The starting design is a 113-residue nanobody directed at an OmpA family protein from Pseudomonas. It sits across a helix and a neighbouring strand of the target, using all three CDR loops. All structures and binding effects described here are computed, not measured.

Target sequence: MKFDFDKSNVKSQYMPDINNVADFMKQYPSTTTTVAGYTDSVGTDAYNLKLSQRRADAVRAALVNQGVASNRVDAVGHGKANPVATNATAEGRALNRRVEATVQAEAK

Starting nanobody sequence: DVQLVESGGGLVQPGGSLRLSCAASESILKDYLMAWYRQGPGEQRELVAVISNLGGTRYADSVKGRFTISRDNAKNMVYLLMSNLRPEDTAVYYCNRLLADPWGQGTQVTVSS

Predicted starting complex, target first:
Amino acid sequence: MKFDFDKSNVKSQYMPDINNVADFMKQYPSTTTTVAGYTDSVGTDAYNLKLSQRRADAVRAALVNQGVASNRVDAVGHGKANPVATNATAEGRALNRRVEATVQAEAK
Amino acid sequence: DVQLVESGGGLVQPGGSLRLSCAASESILKDYLMAWYRQGPGEQRELVAVISNLGGTRYADSVKGRFTISRDNAKNMVYLLMSNLRPEDTAVYYCNRLLADPWGQGTQVTVSS
């Protein structure tokens, strides 16, 4: 999921994806989600940690609003760590402004 | 980081079959649900199938009964067996850790008479 510069709101185009994740988790109650927020390289480390945390929290809130129990979603901001593209271009920075969601199932 | 490489796409006639492969650079057995997505020309990416690390599956209604997702944990592979293909199945197919970046390049499936 991508974010505009300095924004933490979840764009409406990603709501179908969030609904699909939430539906899967409701169908499989032993699943948990890890939500990781990221920024591009612009700004201080401290500012970017907070921004990335707000991005992760926004996605977590969207999952909870779709009926996922809040204790099944862990949301962590990582700031400008782990770029997926170069920060030297505007296009690369746009790809780095993101949230990644992964889902795990526990063995029984 | 996990790298995912899709392969197995191609040109096929309606009613035909293909098996797509997704190779993972690391073990996906313990850590992740895996999914296949597709994106047709000018369309939004849509979820096609999901498989859990425990083998549970879910399919989009448009592909139920025609597509089968599977995984081979020993080979770090995820598969999508597509049968009874239709022109509306034409798309670039991607595997992913369920909304994780980066996305792979995908593999093109074209269903045409």

Numbering runs sequentially along each chain. The nanobody's Leu33 (CDR1) and Val50, Ser52 and Arg58 (CDR2) gather around target Phe24. In CDR3, Leu98 rests on target Val21 and Val103, Leu99 lies against target Asp17, and Asp101 forms a salt bridge with target Lys2. All mutations are in the nanobody, and each design is built from the best design so far.

Combining aspartate 31 to glutamate, leucine 33 to asparagine and leucine 54 to aspartate is predicted to be unfavorable for binding. No reliable pose emerges. Polar groups probably suit neither Leu33's place on target Phe24 and Val103 nor Leu54's on target Ala105.

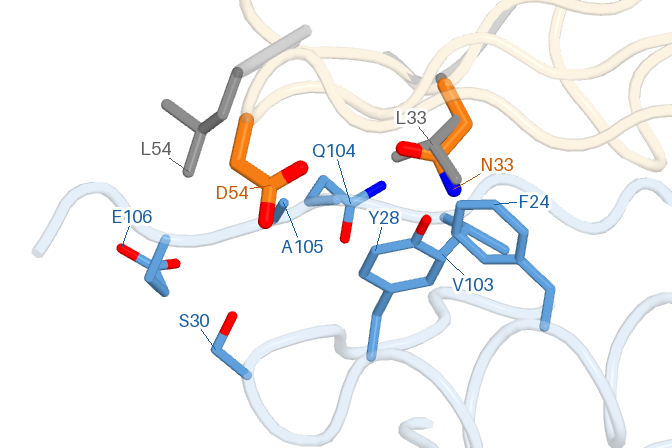
Leucine 33 to asparagine and leucine 54 to aspartate, overlaid on the earlier pose near target Phe24, Val103 and Ala105, with old side chains gray, new ones orange and target residues blue. Only one of the repeated predictions is pictured each time, with dashes for its possible hydrogen bonds; some don't hold up in repeat predictions, and the text doesn't count them.

With threonine 57 to methionine and leucine 98 to isoleucine, the design wins on predicted affinity, and both mutations are kept. Ile98 stays on target Val21 but trades target Val103 for Asp17. Leu99 gains target Ile18, Val21 and a backbone hydrogen bond to Met1, while Leu33 and Asn53 lose their bonds to the target backbone. A better-seated CDR3 may explain the gain.

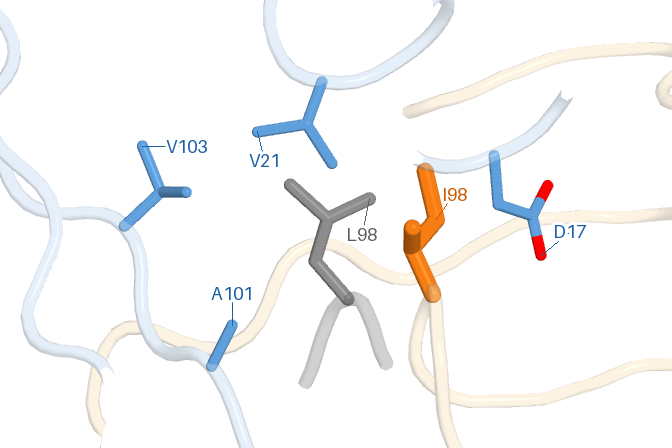
Leucine 98 to isoleucine, with target Asp17, Val21 and Val103.

Computation places glycine 56 to leucine far above the best design so far, and it is carried forward. Glycine hardly reaches target Phe24 and Tyr28, whereas leucine packs against both, probably burying their aromatic surfaces.

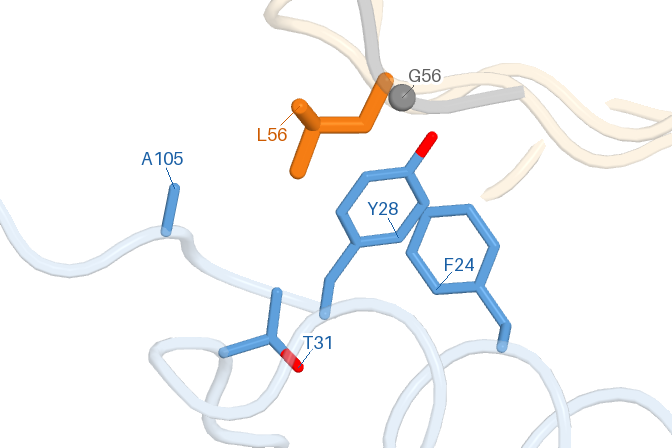
Glycine 56 to leucine, with target Phe24 and Tyr28.

Following serine 52 to tyrosine, leucine 56 to serine and arginine 58 to serine, the target is expected to be bound far more weakly. The placement becomes uncertain. All three original residues touch target Phe24, so the change may crowd one side of that ring while uncovering another.

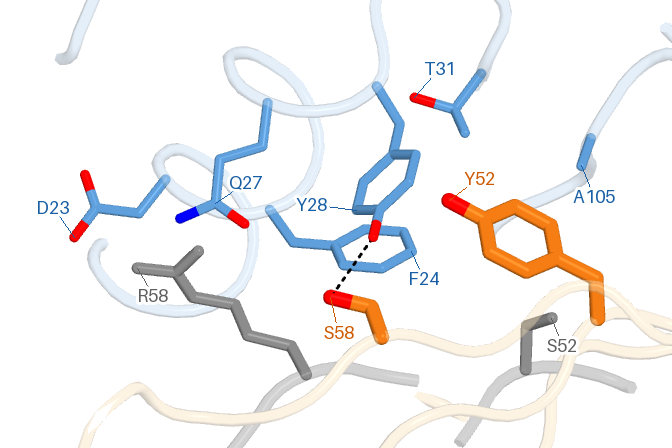
Arginine 58 to serine and serine 52 to tyrosine, with target Asp23, Phe24 and Gln27.

With leucine 33 to glutamate, leucine 99 to tryptophan and alanine 100 to valine, predicted binding deteriorates sharply. No dependable pose is found. A charge beside target Phe24 and a bulky ring near target Ile18 and Val21 are both plausible causes.

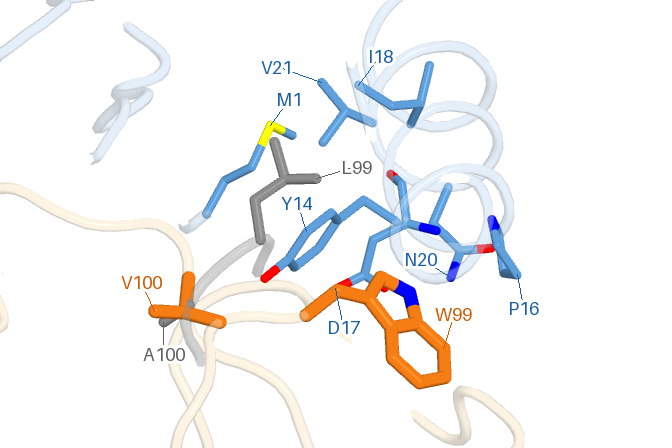
Leucine 99 to tryptophan and alanine 100 to valine, overlaid on the earlier pose near target Met1, Ile18 and Val21.

Arginine 58 to tyrosine seems, in the model, to hurt binding badly, leaving no settled pose. Arginine lies along target Asp23, Phe24 and Gln27 and hydrogen-bonds to Gln27. A rigid, neutral ring probably cannot match its reach or complement the nearby aspartate.

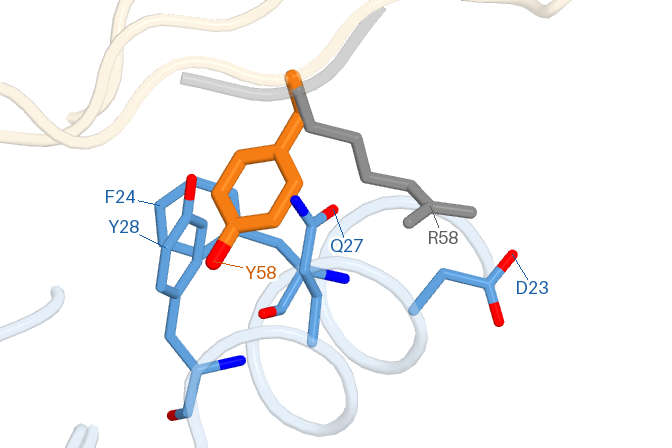
Arginine 58 to tyrosine, overlaid on the earlier pose near target Asp23, Phe24 and Gln27.

Methionine 57 to serine is predicted to be roughly neutral, and methionine stays. Both residues bond to target Tyr28 through their backbone, which suggests that the side chain matters little.

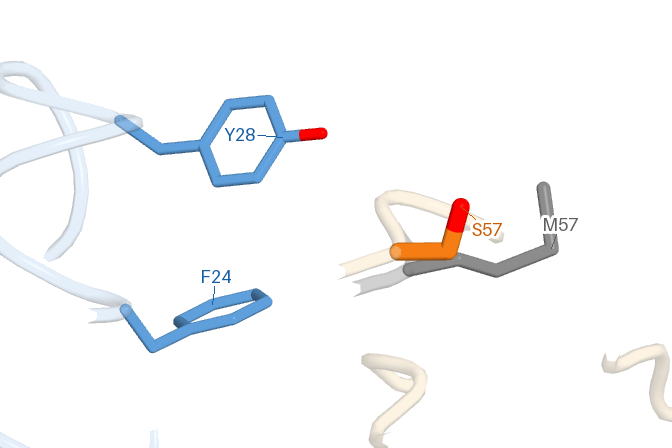
Methionine 57 to serine, with target Phe24 and Tyr28.

The design with methionine 57 to threonine and arginine 58 to asparagine loses heavily on predicted affinity. Its pose is unresolved. Threonine made the bond to target Tyr28 in the starting design, so the shortened residue 58 is the likelier cause.

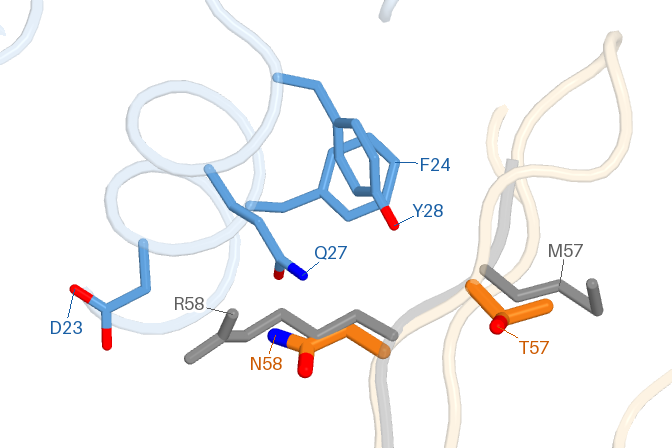
Arginine 58 to asparagine and methionine 57 to threonine, with target Asp23, Gln27 and Tyr28.

Isoleucine 98 to proline with alanine 100 to glycine is computed to fall below the best design so far. Pro98 only grazes target Asp17 and Val21, where isoleucine packed, and Gly100 makes no lasting contact. Asp31 also loses its backbone bond to target Val103. Both mutations alter backbone flexibility and may unsettle CDR3.

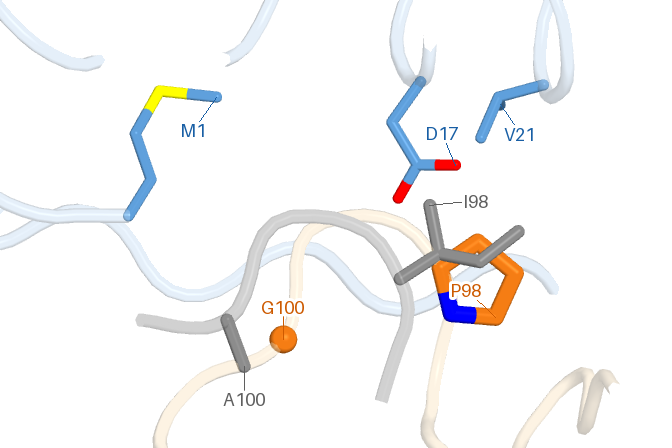
Isoleucine 98 to proline and alanine 100 to glycine, with target Met1, Asp17 and Val21.

After leucine 33 to phenylalanine, arginine 58 to glycine and aspartate 101 to glutamate, much weaker binding is expected. The model cannot place the nanobody with confidence. Glycine removes the side chain that bonded to target Gln27, and phenylalanine may crowd target Phe24 and Val103.

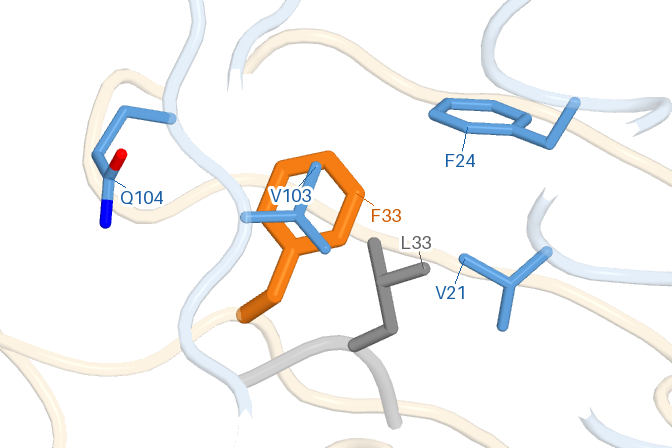
Leucine 33 to phenylalanine, with target Val21, Phe24 and Val103.

With tyrosine 32 to tryptophan, leucine 99 to threonine and aspartate 101 to asparagine, modelled binding declines steeply. No clear pose remains. The original residues touch target Thr102, Ile18 and Tyr14 respectively, among others, and this design cannot separate their contributions.

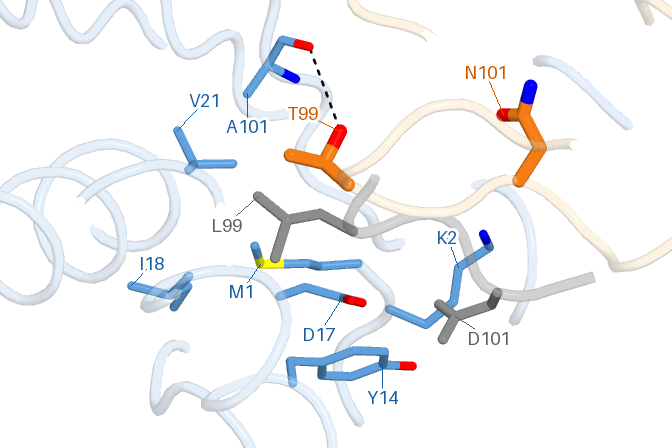
Leucine 99 to threonine and aspartate 101 to asparagine, with target Lys2, Tyr14, Ile18 and Val21.

Leucine 56 to tryptophan with aspartate 101 to glutamine appears very harmful to predicted binding. Trp56 keeps target Phe24 and Tyr28 and adds Thr31 and Ala105, while Gln101 keeps target Lys2 but loses the hydrogen bond to Tyr14. These contacts do not readily explain so large a drop.

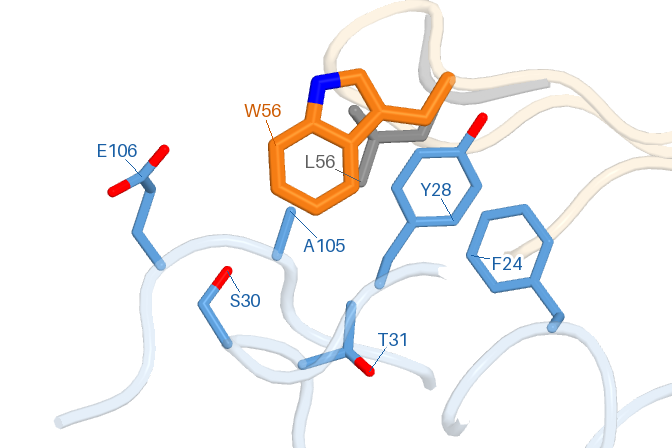
Leucine 56 to tryptophan, with target Phe24, Tyr28, Thr31 and Ala105.

Leucine 99 to asparagine is computed to be strongly unfavorable, and it yields no trustworthy pose. Leucine nestles among target Met1, Asp17, Ile18 and Val21. An amide is similar in size, but probably costly to bury in this largely nonpolar pocket.

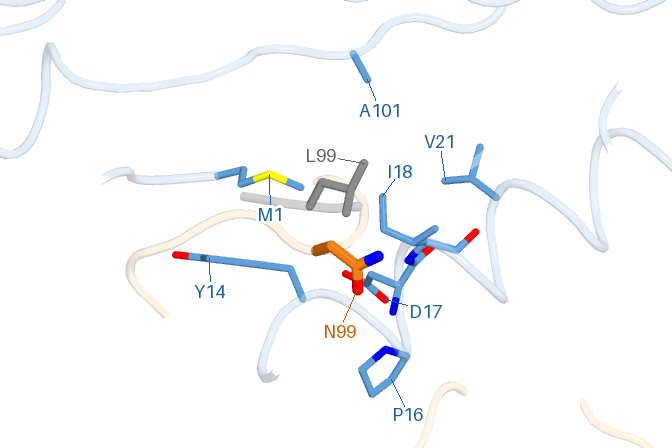
Leucine 99 to asparagine, overlaid on the earlier pose near target Met1, Ile18 and Val21.

Leucine 99 to threonine, on its own, loses by a wide margin on predicted affinity. Threonine retains the packing and backbone bond with target Met1 but no longer reaches Asp17, Ile18 or Val21. Filling the pocket appears to matter beyond the backbone pairing.

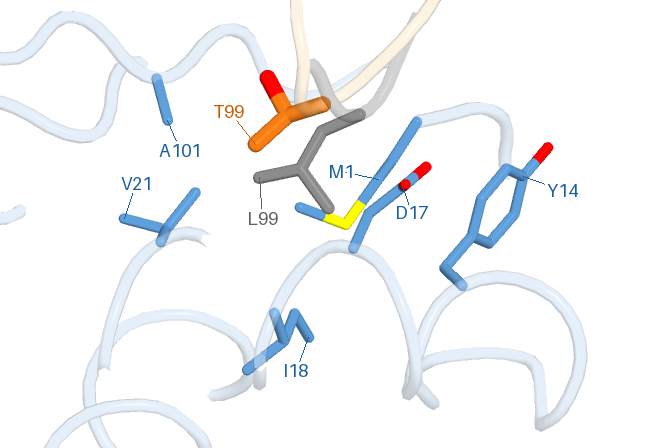
Leucine 99 to threonine, with target Met1, Asp17, Ile18 and Val21.

The model puts leucine 99 to phenylalanine below the best design so far. Phenylalanine preserves leucine's contacts and adds target Ala101, so lost packing in the pocket does not explain the result. Its nonpolar character may limit the damage compared with the polar replacements, while its flat ring fits less well than leucine.

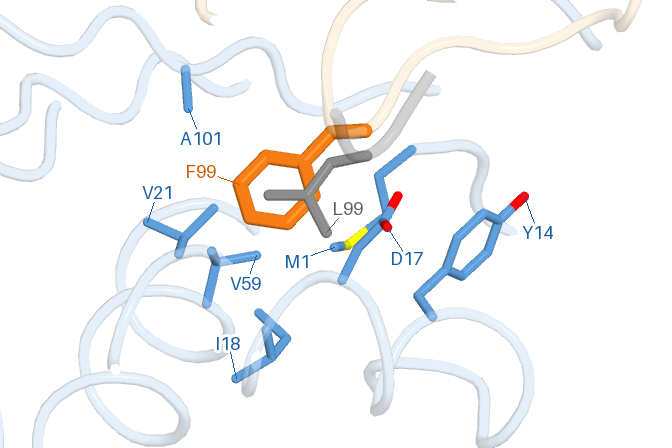
Leucine 99 to phenylalanine, with target Met1, Ile18, Val21 and Ala101.

Following leucine 33 to tyrosine, isoleucine 98 to leucine and leucine 99 to aspartate, the target is predicted to be held far less well. No convincing pose results. Asp99 would bring a negative charge into the nonpolar pocket beside target Asp17, a likely liability, though the other mutations may contribute.

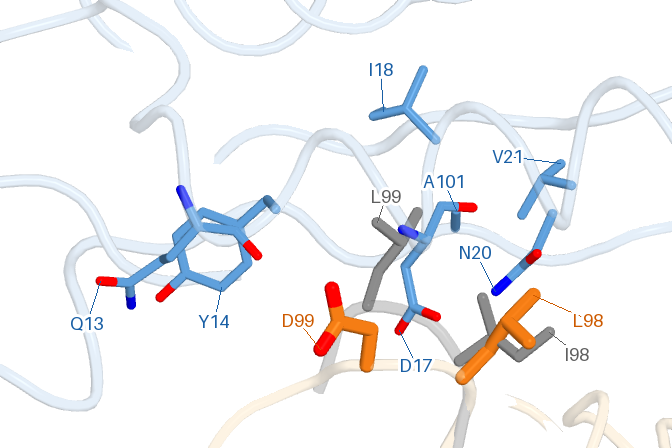
Leucine 99 to aspartate and isoleucine 98 to leucine, overlaid on the earlier pose near target Asp17, Ile18 and Val21.

With aspartate 31 to glycine, asparagine 53 to aspartate and aspartate 101 to glycine, predicted binding improves, and all three are carried forward. Gly31 gives up packing on target Thr102 and Gln104 but keeps the backbone bond to Val103. Residue 53 has no persistent contact before or after, and Gly101 lets go of target Lys2 and Tyr14. Meanwhile, Leu33 gains target Val21, and Tyr32 and Leu99 gain target Ala101, although Leu99 loses its bond to target Asp17. The glycines may let the loops settle closer, but no single mutation can be credited.

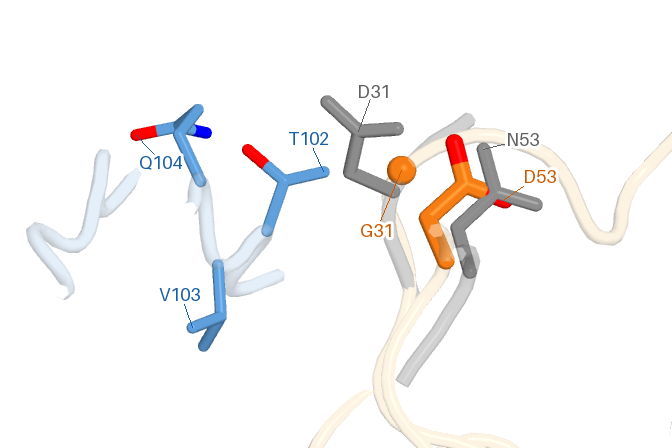
Aspartate 31 to glycine and asparagine 53 to aspartate, with target Thr102, Val103 and Gln104.

Leucine 33 to isoleucine looks very damaging to computed binding. Isoleucine still touches target Phe24 and Val103 but misses Val21, and Leu99 loses its packing on target Met1. Branching nearer the backbone probably spoils a close fit.

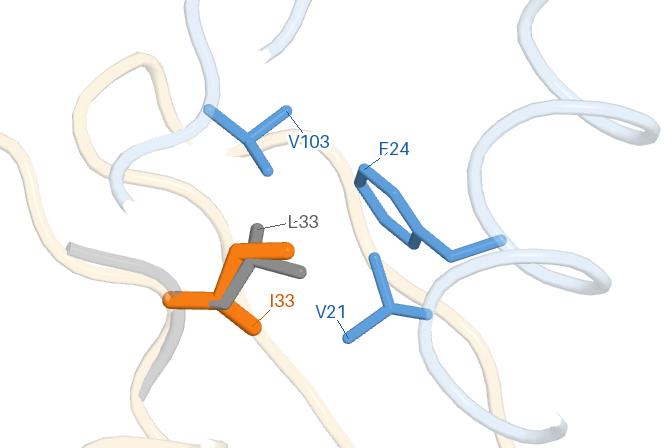
Leucine 33 to isoleucine, with target Val21, Phe24 and Val103.

Leucine 99 to methionine with alanine 100 to proline is predicted to be unfavorable. Met99 touches the same residues, but its backbone bond moves from target Met1 to Ala101. Pro100 stays on target Glu100, and framework Tyr37 switches its hydrogen bond from target Asp17 to Asn20. A shifted CDR3 may be responsible.

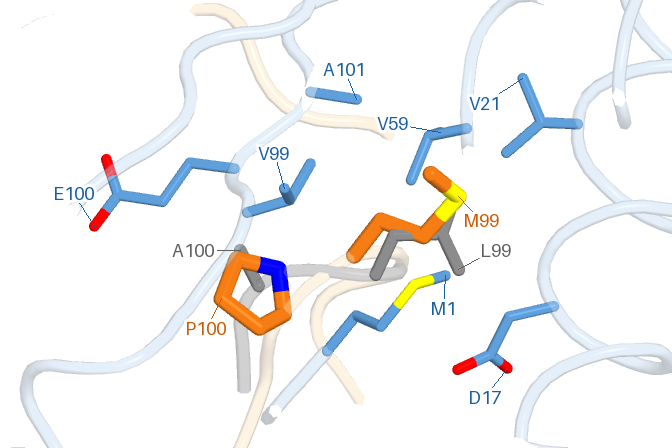
Leucine 99 to methionine and alanine 100 to proline, with target Met1, Glu100 and Ala101.

The best design overall carries Gly31, Asp53, Leu56, Met57, Ile98 and Gly101. It has a confidently modelled interface and is predicted to bind far better than the starting design.

Final nanobody sequence: DVQLVESGGGLVQPGGSLRLSCAASESILKGYLMAWYRQGPGEQRELVAVISDLGLMRYADSVKGRFTISRDNAKNMVYLLMSNLRPEDTAVYYCNRILAGPWGQGTQVTVSS

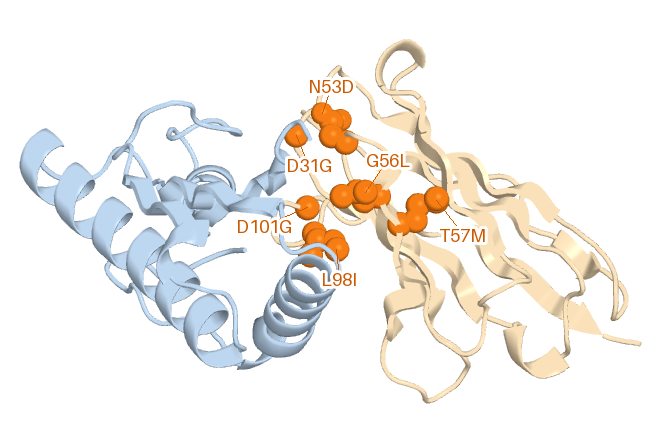
The final complex, with the target pale blue, the nanobody pale orange and side chains that differ from the start as orange spheres.

For this target, the predictions favor well-fitted aliphatic side chains on its nonpolar surfaces. Leucine is preferred at nanobody position 33, against target Val21, Phe24 and Val103; at 56, over target Phe24 and Tyr28; and at 99, among target Met1, Ile18, Val21 and Ala101. Ile98 adds packing on target Val21, and Arg58 supplies a long, charged side chain beside target Asp23 and Gln27. Backbone hydrogen bonds from positions 31, 57 and 99 complete the interface. Position 57 accepts serine or methionine, and 31 and 101 can be glycine, at least together with Asp53. The predictions argue against polar, short or aromatic residues at 99, even the modest switch to isoleucine at 33, replacing Arg58, and adding bulk simply to touch more of the target.